# Mutations in a minibinder designed against a bacterial cytoplasmic protein

The target was a bacterial cytoplasmic protein.

Target sequence: MAARLSELKRQGGAEVEAHIHCANHRQEMEASNIASCFYCCTSFPAARIDDWVDDGGTAMCPECGIDSVIGDASGFPVSDEAFLRRMHSIWF

Starting binder sequence: SLLEILRQIARNYGYYLEIFGDKQALYSFIIHLVRQNASKSELEEILEVLREGFEEDGSPEAMEFFERLEERLEKAFKKQ

Structure prediction before any mutation:
Amino acid sequence: MAARLSELKRQGGAEVEAHIHCANHRQEMEASNIASCFYCCTSFPAARIDDWVDDGGTAMCPECGIDSVIGDASGFPVSDEAFLRRMHSIWF
Amino acid sequence: SLLEILRQIARNYGYYLEIFGDKQALYSFIIHLVRQNASKSELEEILEVLREGFEEDGSPEAMEFFERLEERLEKAFKKQ
Repeated sequence: MAARLSELKRQGGAEVEAHIHCANHRQEMEASNIASCFYCCTSFPAARIDDWVDDGGTAMCPECGIDSVIGDASGFPVSDEAFLRRMHSIWF
Repeated sequence: SLLEILRQIARNYGYYLEIFGDKQALYSFIIHLVRQNASKSELEEILEVLREGFEEDGSPEAMEFFERLEERLEKAFKKQ
């Protein structure tokens, strides 16, 4: 598990690079219209986010309660189901 | 067992942080492990095992990580 993750991070790729956008991202989330969770692989209007951790800096998914949310202001294809599934397989 | 694995990770915070590369990746791993292997009723015992392990590590960074992890785990089971 850990060795596989280390190799994937070394290789790069959009699904690896997108991960840093899932925490301490309040400003980016406020600029987003659509947000997505790569734990449960759902998309929702960013305005639906109503629970935060890290002193208000990190959003929790309103569907599953996991801090694996990325907003479309990140520039990644957050509404693409295949992208979300690939992120899930890498990080979970 | 889940508790033994969690204790191992918590006692060795710096080692696992380096392996996962950043705090968020380590949160994700621990949260998934707990969600897959435990119910809400087991959360209090899990948090105590984690607290004890991070306290045994002893660094201020490990305790800060635990505080942010506890926050996440409590919210992860709020939907159950």

All structures and effects were derived from computed predictions, and none was measured.

1. The first variant, E48R/F66Y, changed binder residues in helices 4 and 5, neither of which made a consistent contact with the target. The mutations were predicted to leave the binder about equally potent, and the starting sequence remained the working design. Neither new side chain engaged the target, which probably explained the indifference, although binder A25 lost its contact with target W91.

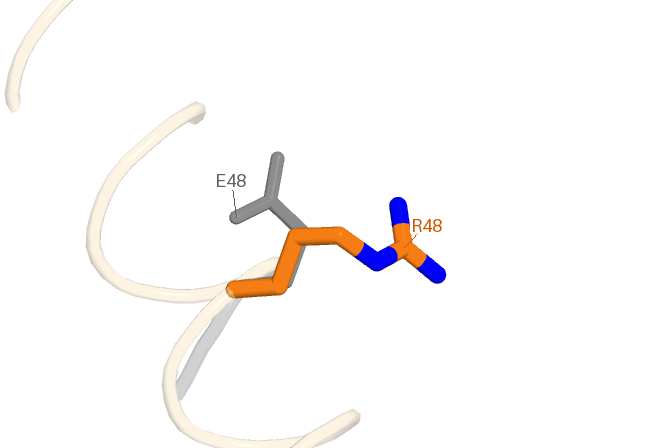
Close-up of E48R, with the old side chain in gray and the new one in orange; target residues, blue in other close-ups, are too distant to be drawn. Each close-up shows one of several predicted models, with close polar atoms joined by dashes; a bond that most other predictions lack is treated as absent in the text.

2. I5P/K75R altered I5 in helix 1, which had no stable target contact, and K75 in helix 5, which lay against target D51, V53 and M60 and formed a salt bridge with D51. The predicted interaction benefited, and this became the working design. R75 kept the same partners, while P5 made no stable contact. Binder K78 exchanged its salt bridge with target D51 for contacts with target P62 and G65. These rearrangements did not reveal which mutation was responsible.

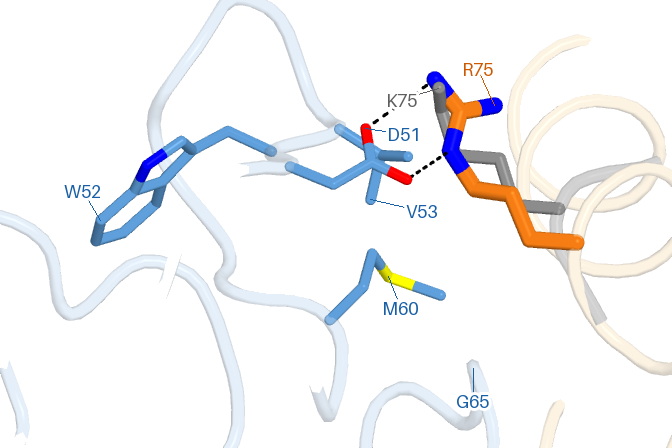
K75R with target D51, W52, V53, M60 and G65.

3. D22T/R35V replaced a loop aspartate that formed a salt bridge with target K9 and a helix 3 arginine that rested on target Y39. In silico, the variant looked like an upgrade, and both mutations were carried forward. T22 met target I20, and V35 only grazed target Y39 and I66. Hydrogen bonds appeared from binder S28 to target H19 and from binder Q36 to target Y39. Helix 3 may have settled more favorably, but neither mutation was tested alone.

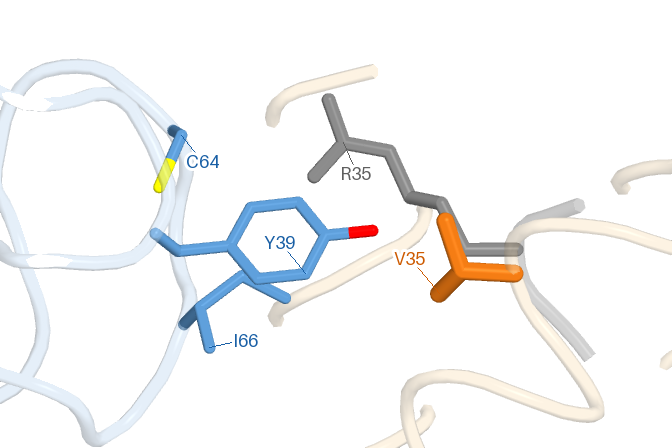
R35V with target Y39, C64 and I66.

4. Y27R changed a helix 3 tyrosine in marginal contact with target D67. With this mutation, predicted binding weakened sharply, and Y27 was retained. R27 formed a salt bridge with target D67, but binder Q24 lost its hydrogen bonds to that residue's side chain and backbone. The arginine seemed to compete for an acid that was already well paired, so the new charge pair may have cost more than it supplied.

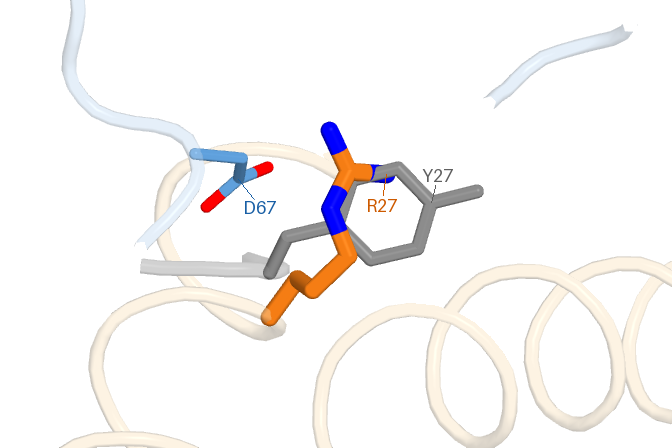
Y27R with target D67.

5. V35L/R75K enlarged the valine at the edge of target Y39 and I66 and restored lysine in place of the arginine that contacted target D51, V53 and M60. The pair was predicted to make the binder less potent and was not kept. K75 preserved those contacts, and L35 sat more fully against target Y39 and I66, but binder Q36 lost its hydrogen bond to Y39. The larger side chain may have disturbed its neighbor, although the two effects were not separated.

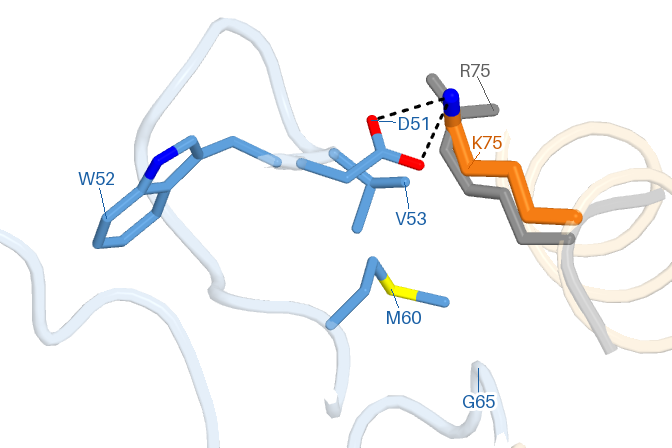
R75K with target D51, W52, V53, M60 and G65.

6. Y27A/R72M removed the tyrosine bordering target D67 and a helix 5 arginine that touched target V53 and formed salt bridges with target D54 and D67. The modelled interaction suffered greatly, and the variant was discarded. The binder could not be placed reliably, so no new contacts could be assigned. Methionine cannot balance two acidic side chains, which offered a plausible explanation, but loss of the aromatic ring may also have mattered.

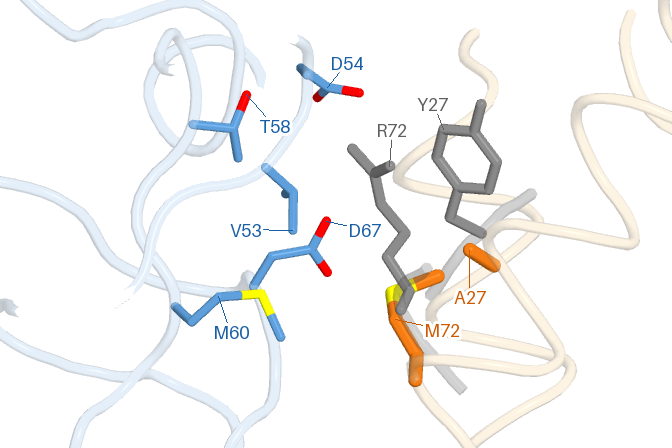
Y27A/R72M with target V53, D54, T58, M60 and D67.

7. F20A/A76L changed F20 in helix 2, which lay against target L5 and made a backbone hydrogen bond to target K9, and A76 in helix 5, which skirted target C64, G65 and I66. Computationally, this was a large downgrade, and neither mutation was adopted. A20 scarcely reached its former partners. L76 pressed against target G65 and I66, while binder R75 lost target M60 and binder K79 lost its hydrogen bond to target P62. Both reduced hydrophobic contact and crowding beside helix 5 could have contributed.

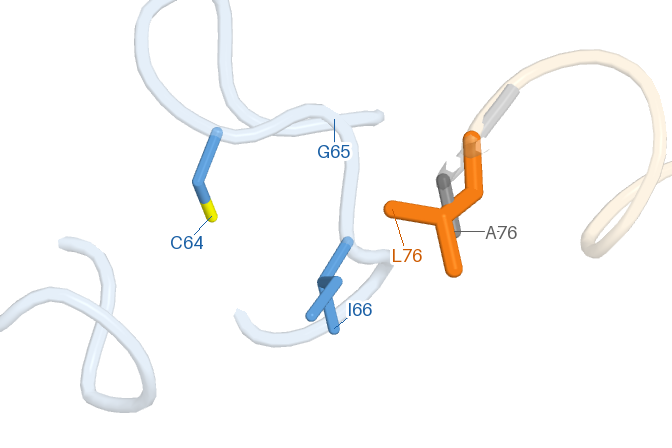
A76L with target C64, G65 and I66.

8. A25S/S28I altered two small residues in helix 3. A25 lightly touched target L5, H19 and W91, while S28 hydrogen-bonded to target H19 and contacted target F92. With these mutations, predicted binding fell steeply, and the working design was unchanged. No dependable binding arrangement emerged. A branched isoleucine may have been too bulky beside the target's rings, and serine may have been too polar for the surroundings of binder position 25.

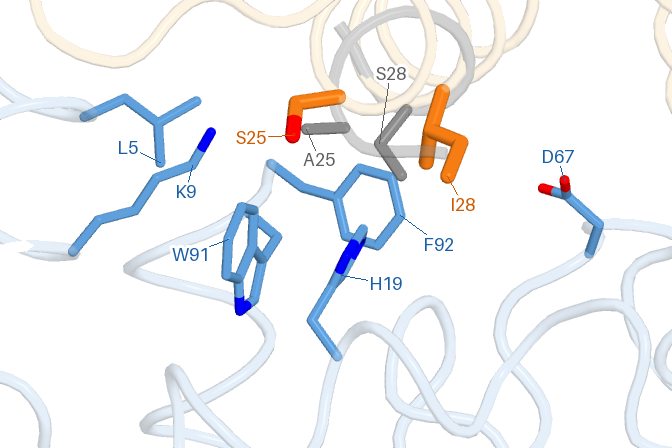
A25S/S28I overlaid on the working design's pose, with target L5, K9, H19, D67, W91 and F92.

9. E67K/R75K reversed the charge of a helix 5 residue with no persistent target contact and again replaced the arginine beside target D51, V53 and M60. The variant was expected to be about as potent as the working design and was not adopted. K67 did not engage the target, and K75 maintained the same contacts, including the salt bridge. Either basic residue appeared adequate at position 75, making V35L the likelier liability in variant 5.

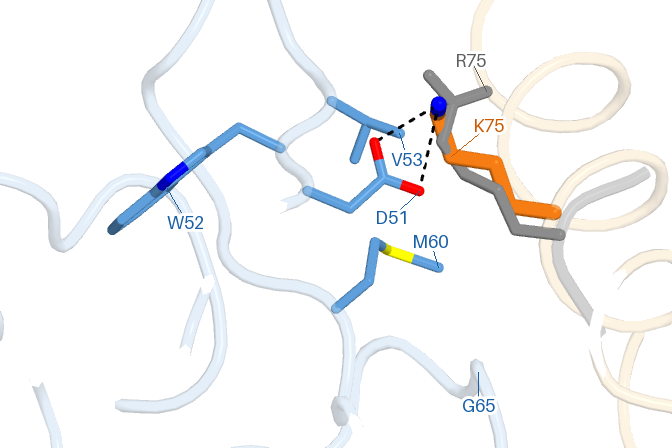
R75K with target D51, W52, V53, M60 and G65.

10. R68M/K79R changed two basic residues in helix 5. R68 contacted target D54 and formed a salt bridge with target D55, while K79 touched target C64 and hydrogen-bonded to the backbone of target P62. The predicted interaction suffered severely, and both mutations were dropped. M68 had no stable partner, whereas R79 kept the hydrogen bond and added a salt bridge with target D50. Binder Q24 also lost contact with target C22 and A23. The gains at position 79 apparently could not offset the losses, though neither mutation was isolated.

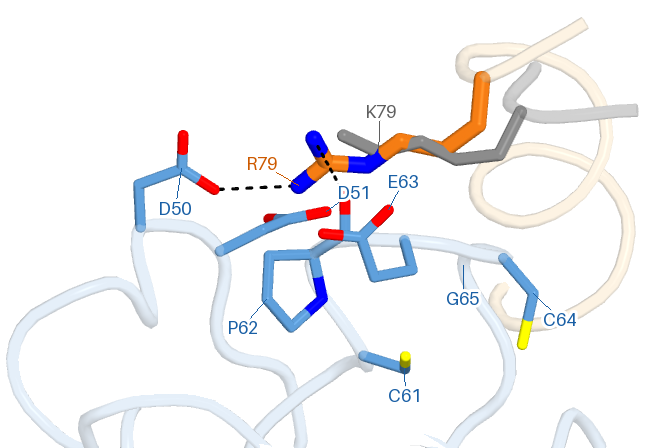
K79R with target D50, D51 and C61 through G65.

11. R72L/R75Y replaced the arginine paired with target D54 and D67 and the one paired with target D51, both of which also touched target V53. In silico, the result was a major downgrade, and both arginines were retained. The binder's placement was too uncertain for contacts to be interpreted. Leucine and tyrosine offer hydrophobic surface but no positive charge, which these acidic target loops probably required.

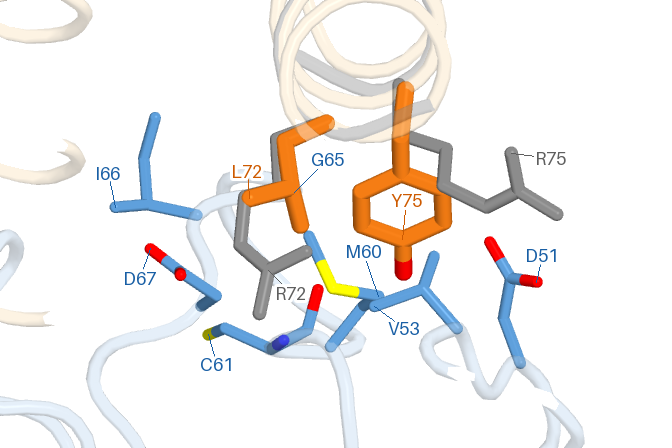
R72L/R75Y overlaid on the working design's pose, with target D51, V53, M60, C61, G65, I66 and D67.

12. Q36E/A76S changed the glutamine hydrogen-bonded to target Y39 and the alanine just touching target C64, G65 and I66. With this pair, computed binding weakened greatly, and the variant was set aside. E36 still bonded to target Y39, and S76 bonded to the backbone of target G65, but binder H32 lost both its hydrogen bond and its packing with Y39. The new charge or hydroxyl may have disturbed an interaction more valuable than those gained.

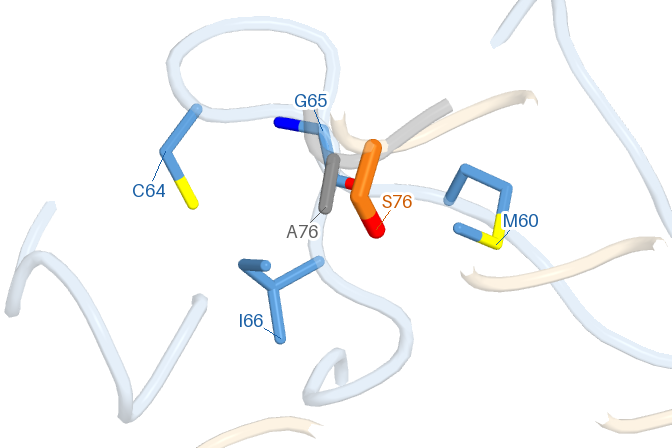
A76S with target M60, C64, G65 and I66.

13. F20K/F29N put polar residues in place of two phenylalanines, F20 at target L5 and K9 and F29 at target M1. The mutations were predicted to render the binder far less potent and were rejected. Neither replacement held a stable contact, and binder S28 and R68 lost interactions with target H19 and D54, respectively. The nonpolar side chains near the target's N terminus probably needed a hydrophobic partner.

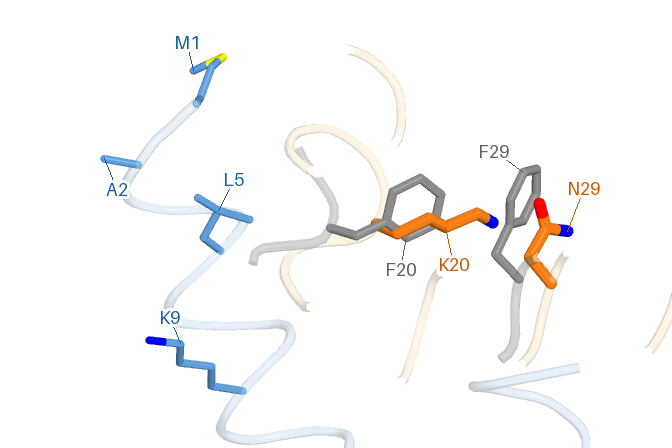
F20K/F29N with target M1, A2, L5 and K9.

14. I31Y/R75N enlarged a helix 3 residue that brushed target I66 and D67 and shortened the side chain lying across target D51, V53 and M60. The modelled interaction suffered heavily, and the working design stood. The binder shifted, leaving N75 without a stable partner and Y31 only just reaching target C64. Binder F20 lost target L5 and K9. The missing salt bridge, the added bulk or both may have driven the displacement.

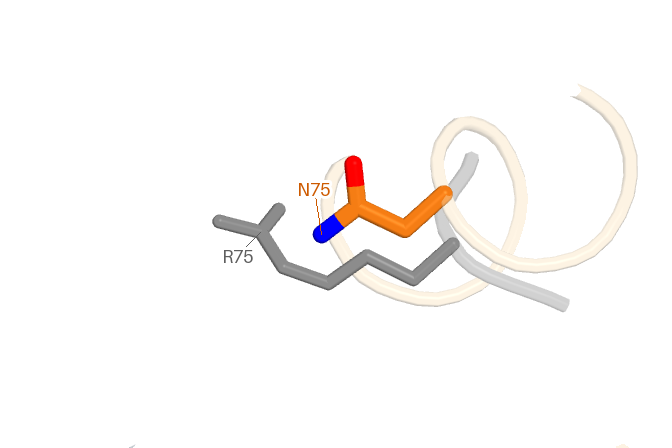
R75N with the working design overlaid on the variant's pose; no target residue is near enough to be drawn.

15. S28G removed the helix 3 side chain that hydrogen-bonded to target H19 and rested against target F92. In silico, it looked like an upgrade, and it entered the working design. G28 only grazed target F92, binder T22 lost target I20, and binder F20 gained a contact with target M1. The contacts did not fully explain the result, particularly as glycine usually destabilizes helices. The extra room may have allowed a closer fit.

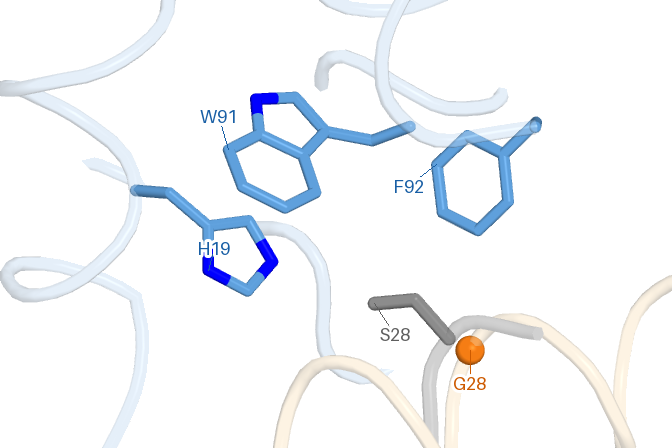
S28G with target H19, W91 and F92.

16. R75K, now alone, replaced the arginine in contact with target D51, V53 and M60. With this mutation, predicted binding held about steady, and R75 stayed in the working design. Lysine reproduced the salt bridge and packing, although binder F20 lost target M1. A long, positively charged side chain thus seemed sufficient, which cautioned against crediting K75R alone for variant 2.

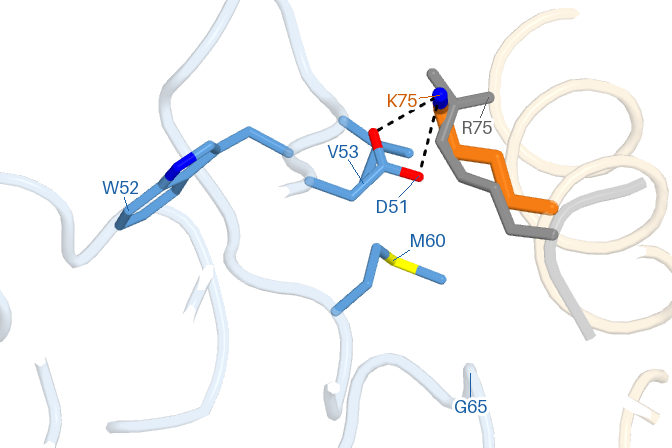
R75K with target D51, W52, V53, M60 and G65.

17. F20V/V35F shrank the residue contacting target M1, L5 and K9 and enlarged the one bordering target Y39 and I66. The exchange was predicted to make the binder much less potent and was not kept. V20 made only glancing contact with target L5 and K9, while F35 lay against target Y39 and I66. As in variants 7 and 13, loss of F20 was a likely cause, but variant 5 suggested that hydrophobic bulk at position 35 could also be costly.

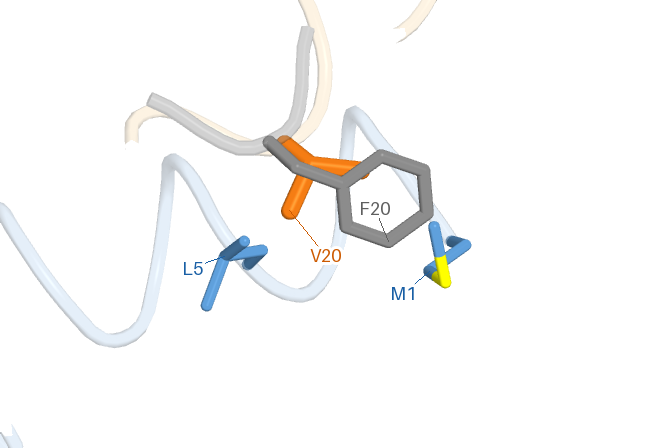
F20V with target M1 and L5.

The best design was variant 15, which carried I5P/D22T/S28G/R35V/K75R. It was predicted to bind far better than the starting design, and its interface was modelled with confidence.

Final binder sequence: SLLEPLRQIARNYGYYLEIFGTKQALYGFIIHLVVQNASKSELEEILEVLREGFEEDGSPEAMEFFERLEERLERAFKKQ

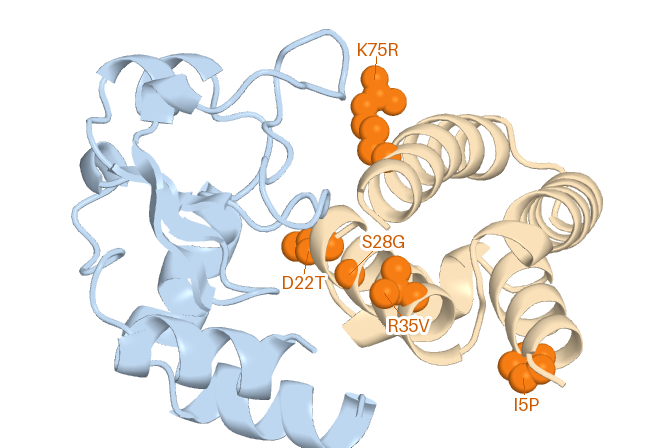
The final complex, with the target in pale blue, the binder in pale orange and the side chains that differ from the start as orange spheres.

The predictions favored long, basic side chains along binder helix 5, facing the target's acidic loops. Binder R68 paired with target D54 and D55, R72 with target D54 and D67, and either arginine or lysine at position 75 with target D51. They also favored large hydrophobic residues, binder F20 and F29, against the patch formed by target M1 and L5. Every variant that removed one of these charges or rings fared far worse, although each carried two mutations, so individual contributions remained inferences.

On helix 3, the predictions favored preserving the hydrogen bonds from binder Q24 to target D67 and from binder H32 and Q36 to target Y39. Small residues appeared to suit the remaining close approaches: glycine at binder position 28 and, on less direct evidence, alanine at 25 and 76 and valine at 35. The changes to avoid were neutralizing the basic face, removing the phenylalanines, crowding these small positions and placing arginine at binder position 27. An added salt bridge or hydrophobic contact generally did not help predicted binding when the established hydrogen bonds to target D67 or Y39 were lost with it.